# Minibinder design against the Flavobacterium psychrophilum aspartate carbamoyltransferase catalytic subunit

Target sequence: MKELSVNNLLGIKYINENDINLVFETADHFKEVINRPIKKVPSLRDITIANIFFENSTRTKLSFELAQKRLSADVINFAASSSSVTKGETLVDTVNNILSMKVDMVVMRHASPGAAVFLSKNVKASIVNAGDGAHEHPTQALLDAYTIREKLGDVAGKKIVIVGDILHSRVALSNIYSLQKLGAEVRVCGPKTLIPKYIEALGVKVEPNLRKALEWCDVANMLRVQNERLDISYFPSTREYAMQYGLDKNLLDSLNKEIVIMHPGPINRGVEITSDVADSRQSVILNQVENGVAVRMAVIYLLASKIK

Starting binder sequence: DEREELKEEMKELFEELKEKGVKVLLNGEERDADDLVKKLFERFDLEMLQGMYNFLKDYGMDFDVDFNI

Co-folded model of the target and the binder:
């Protein structure tokens, strides 16, 4: 039986193409399972997983929970408390206390880039990075690439543009790594102040004009715009963003081809993407959600199979 | 014995966390501390339960907790 080259999923940076393909092959099997009347399998019956979310993320947390439930794992969910008067605890304190829980696997979301790597060096549990600052979101990148493979047959040779706030996006960086490792060509599009200066050193071209980006691509991944996460000096209004970087039906229909429309969710309808585009036949956003469960089941299953 | 002592300590801890506004749930639902502890002790061995207690004692105020078992 093939196995992952790693004992953790810390980021797409640390895995190879064979690892990604193994996740996809395994997800193909779980996708069959989740589309049947009986969806739960006893694969992780003796495995305990702690989901530790120092930042709240309803969509990612629920996707992991459903995946874990379908694998019959026992799960302890820790989500940042609204009643907490203590500021966020240090990563060192987290490491010491995770050791005391004796869990087999930790799924962790943390505000600090590199938090998952740090944790993996200090605990025995298998670590799954559920997002670490503006750094990586590896299961999102895996499910995005899986969805492209499902829709277009193969990721290799495909042209993907990621549109939005690239500077603050953990989704963008993990997608760049995964798509390039699978042989795709990646460009980024967004306001100049929201494009990292280092991005071209990663082998990605910047296309500042949205229409030109869409005319070039096979797949457009439209990122969520969050005003509260942006310095107001960088982005004057959601209306102005929508005019320059929003995908509406008129723009989509004006292209001389069909493109695949993705969005990692949740959608600001009428900002980065309009409702009629999000709900169009070219949209695979609902497929991304379904595939996310299967891909997370695959990741958790493959990592758990290496625990002895 | 150690098991019964831990059972009482966990019950007291869950009651304290709830009094301080921390959500402590079983399968997404609020439960009496007695019911929650009973379910946990049916599912997990003593080593795991001790680890849970130690973590929650030190850091339970920072997290809402939901046991999906």
């Amino acid at each position: 039986m093939k196995e992952l080259s790693v004992n953790n999923l810390l980021g797409i940076k640390y895995i190879n193409e064979n690892d990604i393909n193994l996740v996809f092959e395994t997800a193909d099997h779980f996708k069959e399972v989740i589309n049947r009347p009986i969806k739960k399998v006893p694969s992780l019956r003796d495995i305990t997983i702690a989901n530790i979310f120092f930042e709240n993320s309803t969509r990612t947390k629920l996707s992991f929970e459903l995946a874990q439930k379908r694998l019959s794992a026992d799960v302890i969910n820790f989500a940042a408390s609204s009643s907490s008067v203590t500021k966020g605890e240090t990563l060192v304190d987290t490491v010491n206390n995770i050791l005391s829980m004796k869990v087999d696997m930790v799924v962790m979301r943390h505000a600090s880039p590199g938090a998952a790597v740090f944790l993996s060096k200090n605990v025995k549990a298998s670590i799954v990075n559920a997002g670490d600052g503006a750094h990586e979101h590896p299961t999102q990148a895996l499910l995005d690439a899986y969805t492209i493979r499902e829709k277009l047959g193969d990721v290799a040779g495909k042209k993907i543009v990621i549109v939005g706030d690239i500077l603050h996006s953990r989704v963008a960086l993990s997608n760049i790594y995964s798509l390039q490792k699978l042989g795709a060509e990646v460009r980024v599009c967004g306001p100049k102040t929201l494009i990292p200066k280092y991005i071209e050193a990663l082998g990605v071209k910047v296309e500042p004009n949205l229409r030109k980006a869409l005319e070039w691509c096979d797949v457009a991944n439209m990122l969520r715009v969050q005003n509260e996460r942006l310095d107001i000096s960088y982005f004057p209004s959601t209306r102005e963003y929508a005019m320059q970087y929003g995908l509406d039906k008129n723009l989509l229909d004006s292209l001389n081809k069909e493109i695949v429309i993705m969005h990692p969710g949740p959608i600001n309808r009428g900002v980065e993407i309009t409702s009629d585009v999000a709900d169009s036949r070219q949209s695979v956003i609902l497929n991304q959600v379904e595939n996310g469960v299967a891909v997370r089941m695959a990741v958790i299953y493959l990592l758990a199979s290496k625990i002895k | 014995d150690e098991r019964e002592e831990l059972k009482e300590e966990m019950k007291e801890l869950f009651e304290e966390l709830k009094e301080k506004g921390v959500k402590v749930l079983l399968n997404g639902e609020e439960r009496d501390a007695d019911d929650l502890v009973k379910k946990l002790f049916e599912r997990f061995d003593l080593e795991m339960l001790q680890g849970m207690y130690n973590f929650l004692k030190d850091y339970g105020m920072d997290f809402d907790v939901d046991f999906n078992i």

All structures and binding changes described here came from computational predictions of the interface, not from measurements.

## The third helix and the pairing strand

Once M48Y was introduced, the predicted interaction between binder and target weakened sharply. M48, in the binder's third helix, had rested against target T48, K102 and V103. The mutant gave no reliable pose, but a rigid aromatic ring may have been too bulky for a spot occupied by flexible methionine. The starting design remained the current lead.

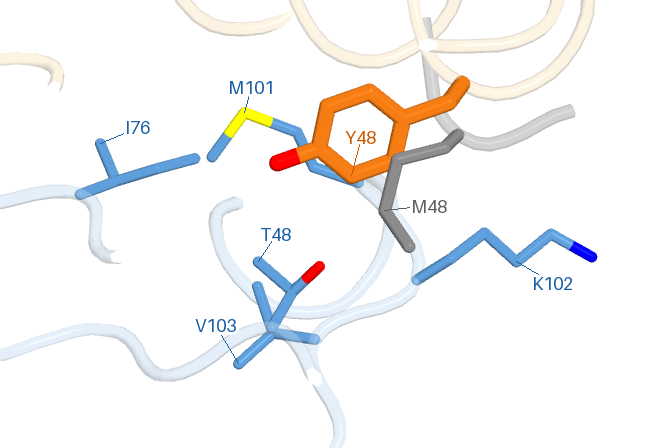
Binder M48Y near target T48, I76, M101, K102 and V103, with the old side chain gray, the new one orange and target residues blue. Each close-up shows one of several predicted models, with close polar atoms joined by dashes; the text follows the consensus of the predictions, so the two can differ.

The double mutant L56M and F67Y had far lower predicted affinity than the current lead. L56, in the third helix, had touched target F78, while F67, in the binder's second strand, had lain against target I76. The model could not place the mutant with confidence, and neither mutation could be singled out.

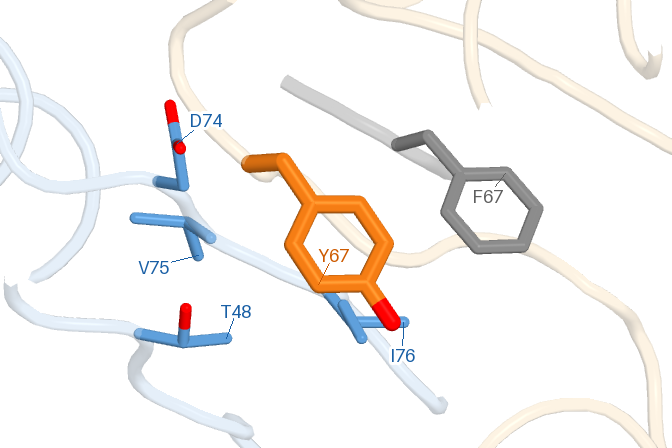
Binder F67Y, with the mutant overlaid on the earlier pose, near target T48, D74, V75 and I76.

With V65T, the binder was expected to grip the target much more loosely than the current lead did. V65, in the same strand, had packed against target F78. Threonine is nearly the same shape but replaces a methyl with a hydroxyl, so polarity beside that ring was the likely problem, although no dependable pose emerged.

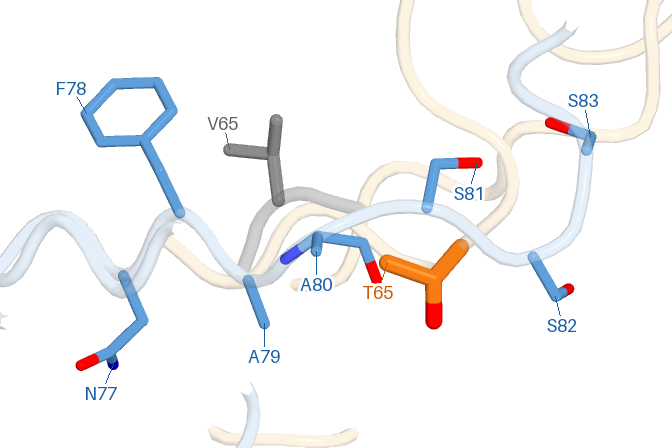
Binder V65T, with the mutant overlaid on the earlier pose, beside target N77 through S83.

When F63V and F67L were introduced together, the modelled interaction became much weaker. Binder F63 had reached from the strand to target I52, F54, F78 and A79, and F67 had covered target I76. The pose was uncertain, but shrinking both rings plausibly left this hydrophobic surface underfilled.

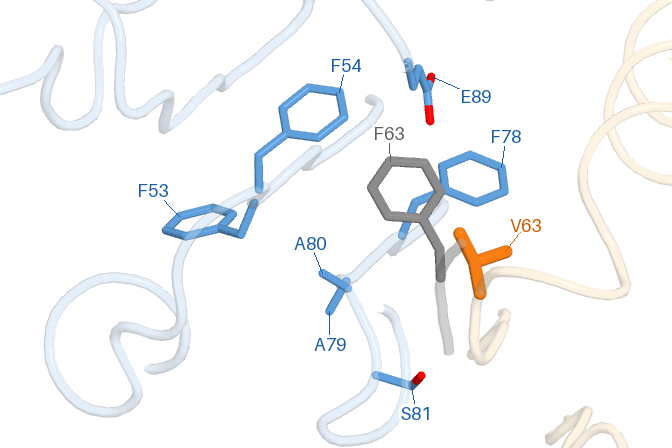
Binder F63V near target F53, F54, F78, A79, A80, S81 and E89.

## Around target D74 and along the strand

Mutant R43A bound less well than the current lead in the prediction. R43, in the binder's second helix, had leaned on target D74 and formed a salt bridge with it. Alanine has neither the reach nor the charge to do so, which probably explained the decline, though the mutant's placement was unresolved.

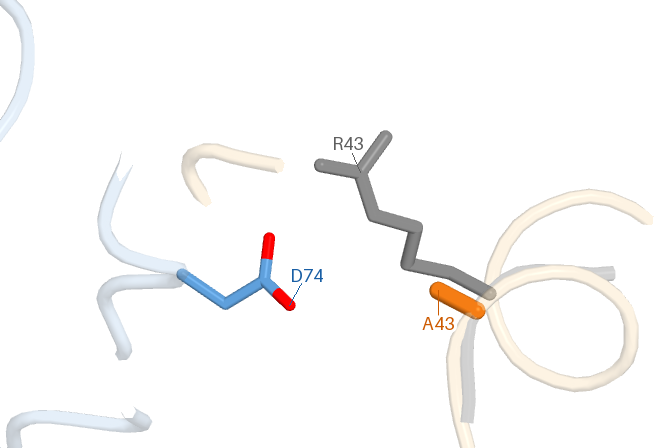
Binder R43A and target D74.

After D64K, the binder was predicted to hold the target about as tightly as before. This strand position kept its backbone hydrogen bond with target A79 but lost its hydrogen bond and packing with target S81. Elsewhere, binder M48 and M52 gained contact with target M101, and F55 with target I98. Binder L56 left target F78, and hydrogen bonds from Y59 to target N97 and D62 to target S84 disappeared. These changes may have offset one another, and the mutation was not kept.

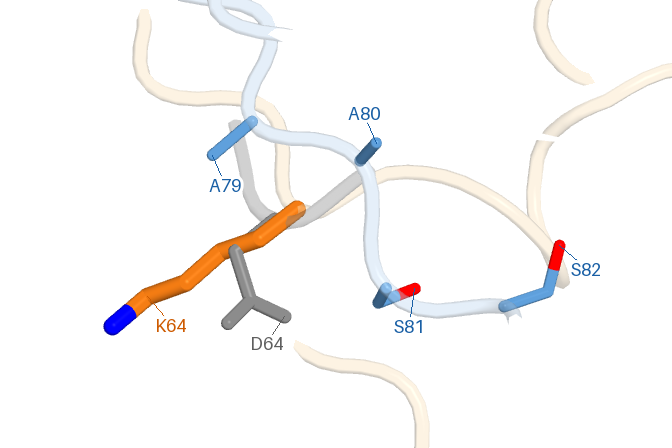
Binder D64K beside target A79, A80, S81 and S82.

Once F63Y and F67Y were introduced, the computed interaction weakened. Both strand phenylalanines had faced largely nonpolar surface, around target F54 and F78 for the former and I76 for the latter. Burying hydroxyls there could be costly, but the mutant lacked a trustworthy pose and the two effects could not be separated.

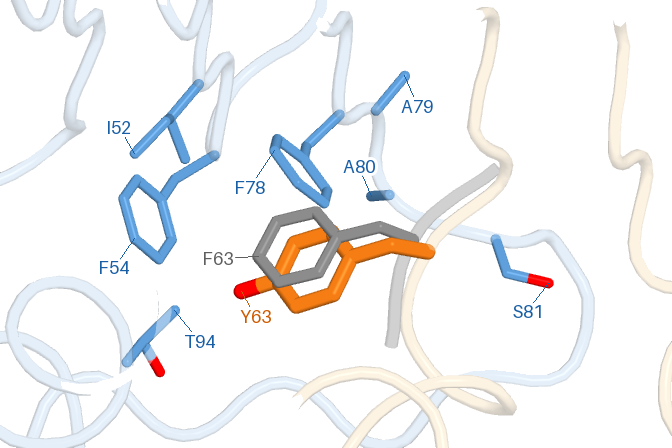
Binder F63Y near target I52, F54, F78, A79, A80, S81 and T94.

The F44Y and V65I mutant roughly matched the current lead in predicted affinity. In a binder loop, Y44 hydrogen-bonded to target D74 where phenylalanine had packed against it, while I65 preserved the contact with target F78. Binder M48 and M52 picked up target M101, and F55 reached target I98, while M48 lost target K102 and L56 lost target F78. The tolerance of isoleucine in this pair fitted a need for nonpolar character at position 65. Neither mutation was carried forward.

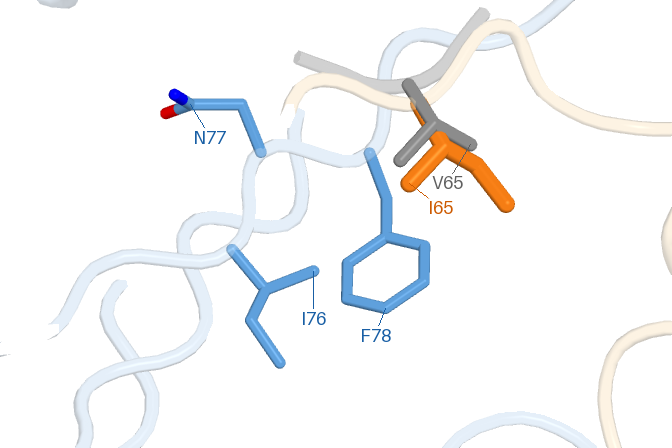
Binder V65I beside target I76, N77 and F78.

## Facing the target helix from D93 to M101

With F55V, the binder was expected to grip more loosely than the current lead. F55, in the third helix, had bridged target F78 on the strand and N97 and M101 on the helix. No reliable pose was found, but valine was probably too short to span that gap.

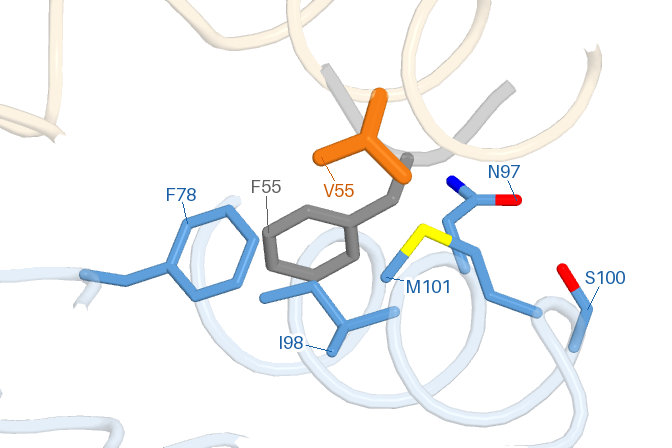
Binder F55V near target F78, N97, I98, S100 and M101.

Once D58K and Y59F were introduced, the predicted interaction strengthened. Binder D58 had only grazed target N97, whereas K58 formed a salt bridge with target D93. Y59 had packed against target D93 and N97 and hydrogen-bonded to N97; F59 gave up that bond but extended its packing to target E89 and T94. Binder M48 and M52 also gained target M101, and F55 gained target T94, while the M48 contact with target K102 and the L56 contact with target F78 were lost. Complementary charge and broader ring packing could each have contributed. This double mutant became the current lead.

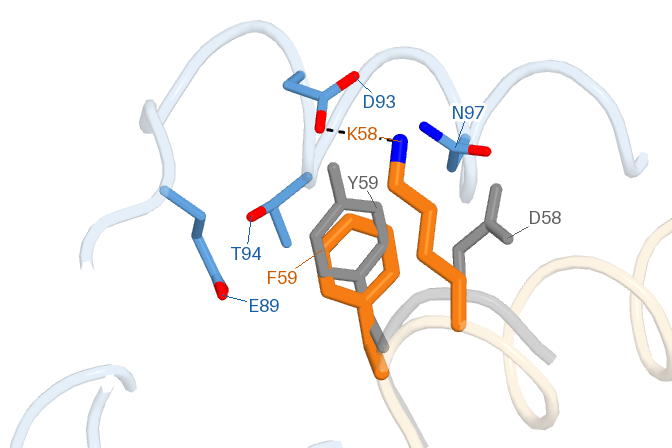
Binder D58K and Y59F near target E89, D93, T94 and N97.

Mutant M48Q had higher predicted affinity than the current lead. Methionine had by now been resting on target T48 and M101, and glutamine lay against target K102 instead. Binder F55 lost contact with target T94, and F63 with target I52. The contacts alone did not explain the gain, though a slender polar side chain may have suited the surroundings of K102 better than methionine or bulky tyrosine. M48Q was added to the current lead.

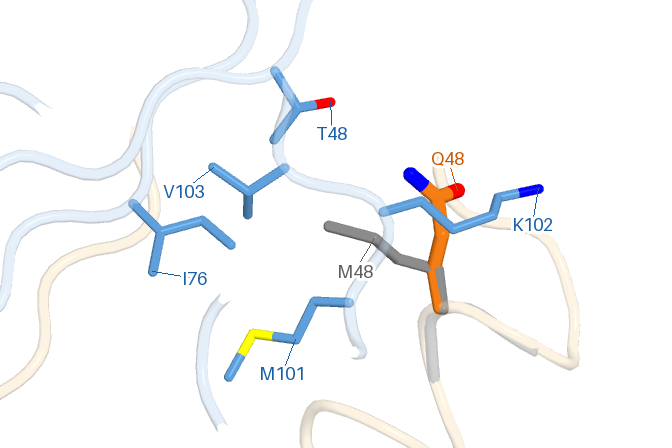
Binder M48Q near target T48, I76, M101, K102 and V103.

## The target S81 loop and the neighbouring surfaces

After D64E, the binder was predicted to grip the target more tightly. E64 retained the backbone hydrogen bond with target A79 and, like K64 earlier, lost aspartate's contacts with target S81. This time, however, binder M61 and D62 gained backbone hydrogen bonds to S81, and F59 reached target V85. The benefit may therefore have come from the neighbours settling against the target loop, which lysine had not brought about in the earlier background. The mutation joined the current lead.

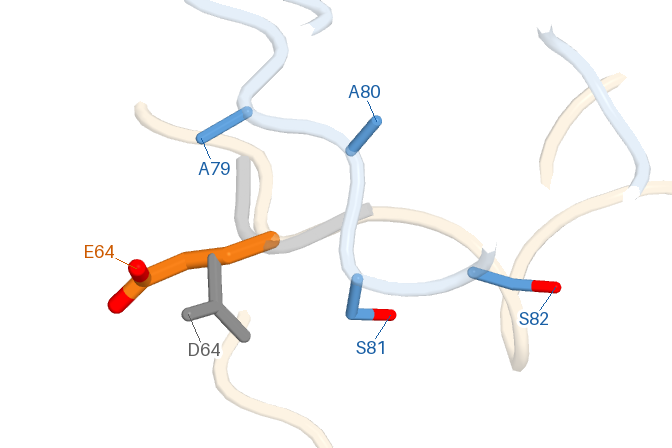
Binder D64E beside target A79, A80, S81 and S82.

Once F55D was introduced, the modelled interaction weakened greatly. In the current lead, binder F55 had nestled among target F78, N97, I98 and M101. The mutant could not be positioned confidently. Aspartate would both remove the ring and put a charge in a mostly hydrophobic site, consistent with a steeper decline than valine had caused.

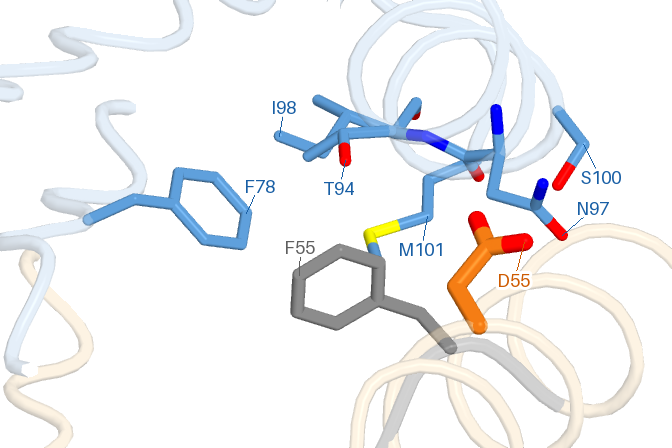
Binder F55D, with the mutant overlaid on the earlier pose, near target F78, T94, N97, I98, S100 and M101.

The single mutant F67L had lower predicted affinity than the current lead. Leucine still touched target I76, so the contact survived, but it perhaps covered that residue less fully than the flat ring. The larger drop seen with F63V alongside it suggested that binder F63 mattered too, although the backgrounds differed.

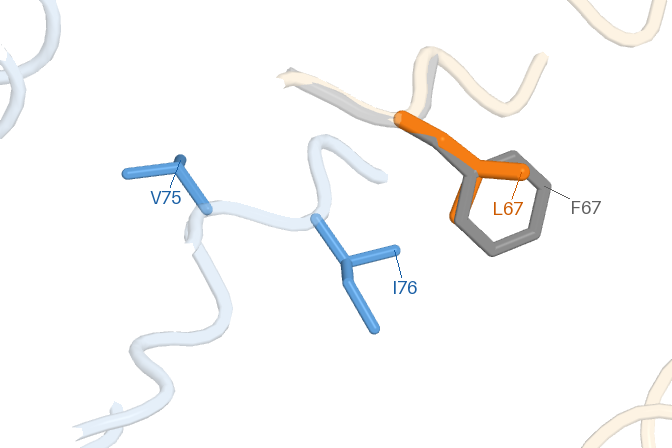
Binder F67L beside target V75 and I76.

With Q48K and N68D, the binder was expected to hold the target far more loosely. In the current lead, Q48 had come to hydrogen-bond with the backbone of target M101 and pack against M101 and K102. K48 kept only the K102 contact, bringing like charges together. On the strand, D68 retained its backbone hydrogen bond with target V75 but lost asparagine's packing there. Binder F59 also left target V85, and D62 lost hydrogen bonds to target S81 and S82. Either mutation could have been responsible, and both were dropped.

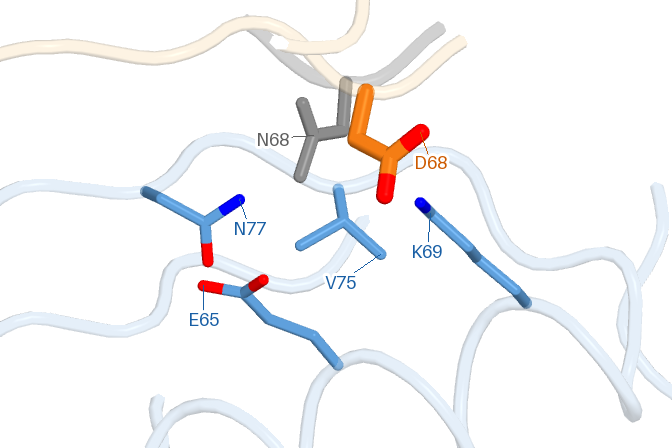
Binder N68D near target E65, K69, V75 and N77.

## The resulting interface

The best design carried M48Q, D58K, Y59F and D64E. It was predicted to bind far better than the starting design, with a confidently modelled interface.

Final binder sequence: DEREELKEEMKELFEELKEKGVKVLLNGEERDADDLVKKLFERFDLEQLQGMYNFLKKFGMDFEVDFNI

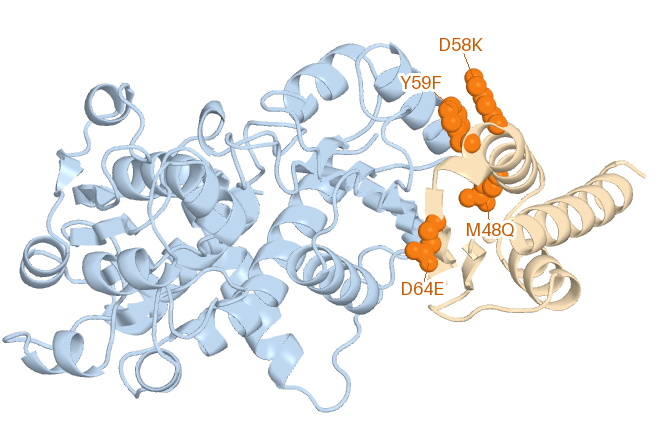
The whole final complex, with the target pale blue, the binder pale orange and side chains that differ from the start as orange spheres.

The predictions favored a binder strand pairing through the backbones of positions 64, 66 and 68 with target A79, N77 and V75, while M61 and D62 engaged target S81. Hydrophobic side chains covered the adjoining surface: F55 between target F78 and M101, F63 over F54 and F78, valine or possibly isoleucine at 65 against F78, and F67 on I76.

Around that core, the model preferred R43 opposite target D74, K58 together with F59 at D93 through N97, glutamine at 48 beside M101 and K102, and glutamate at 64. Binder D45 and E47 also formed salt bridges with target K102, though neither was varied.

The predictions argued against shrinking F55 or F67, putting a charge at 55 or a hydroxyl at 65, removing R43, and placing tyrosine at 48. Paired replacements of F63 and F67, L56M with F67Y, and Q48K with N68D were disfavored only as combinations.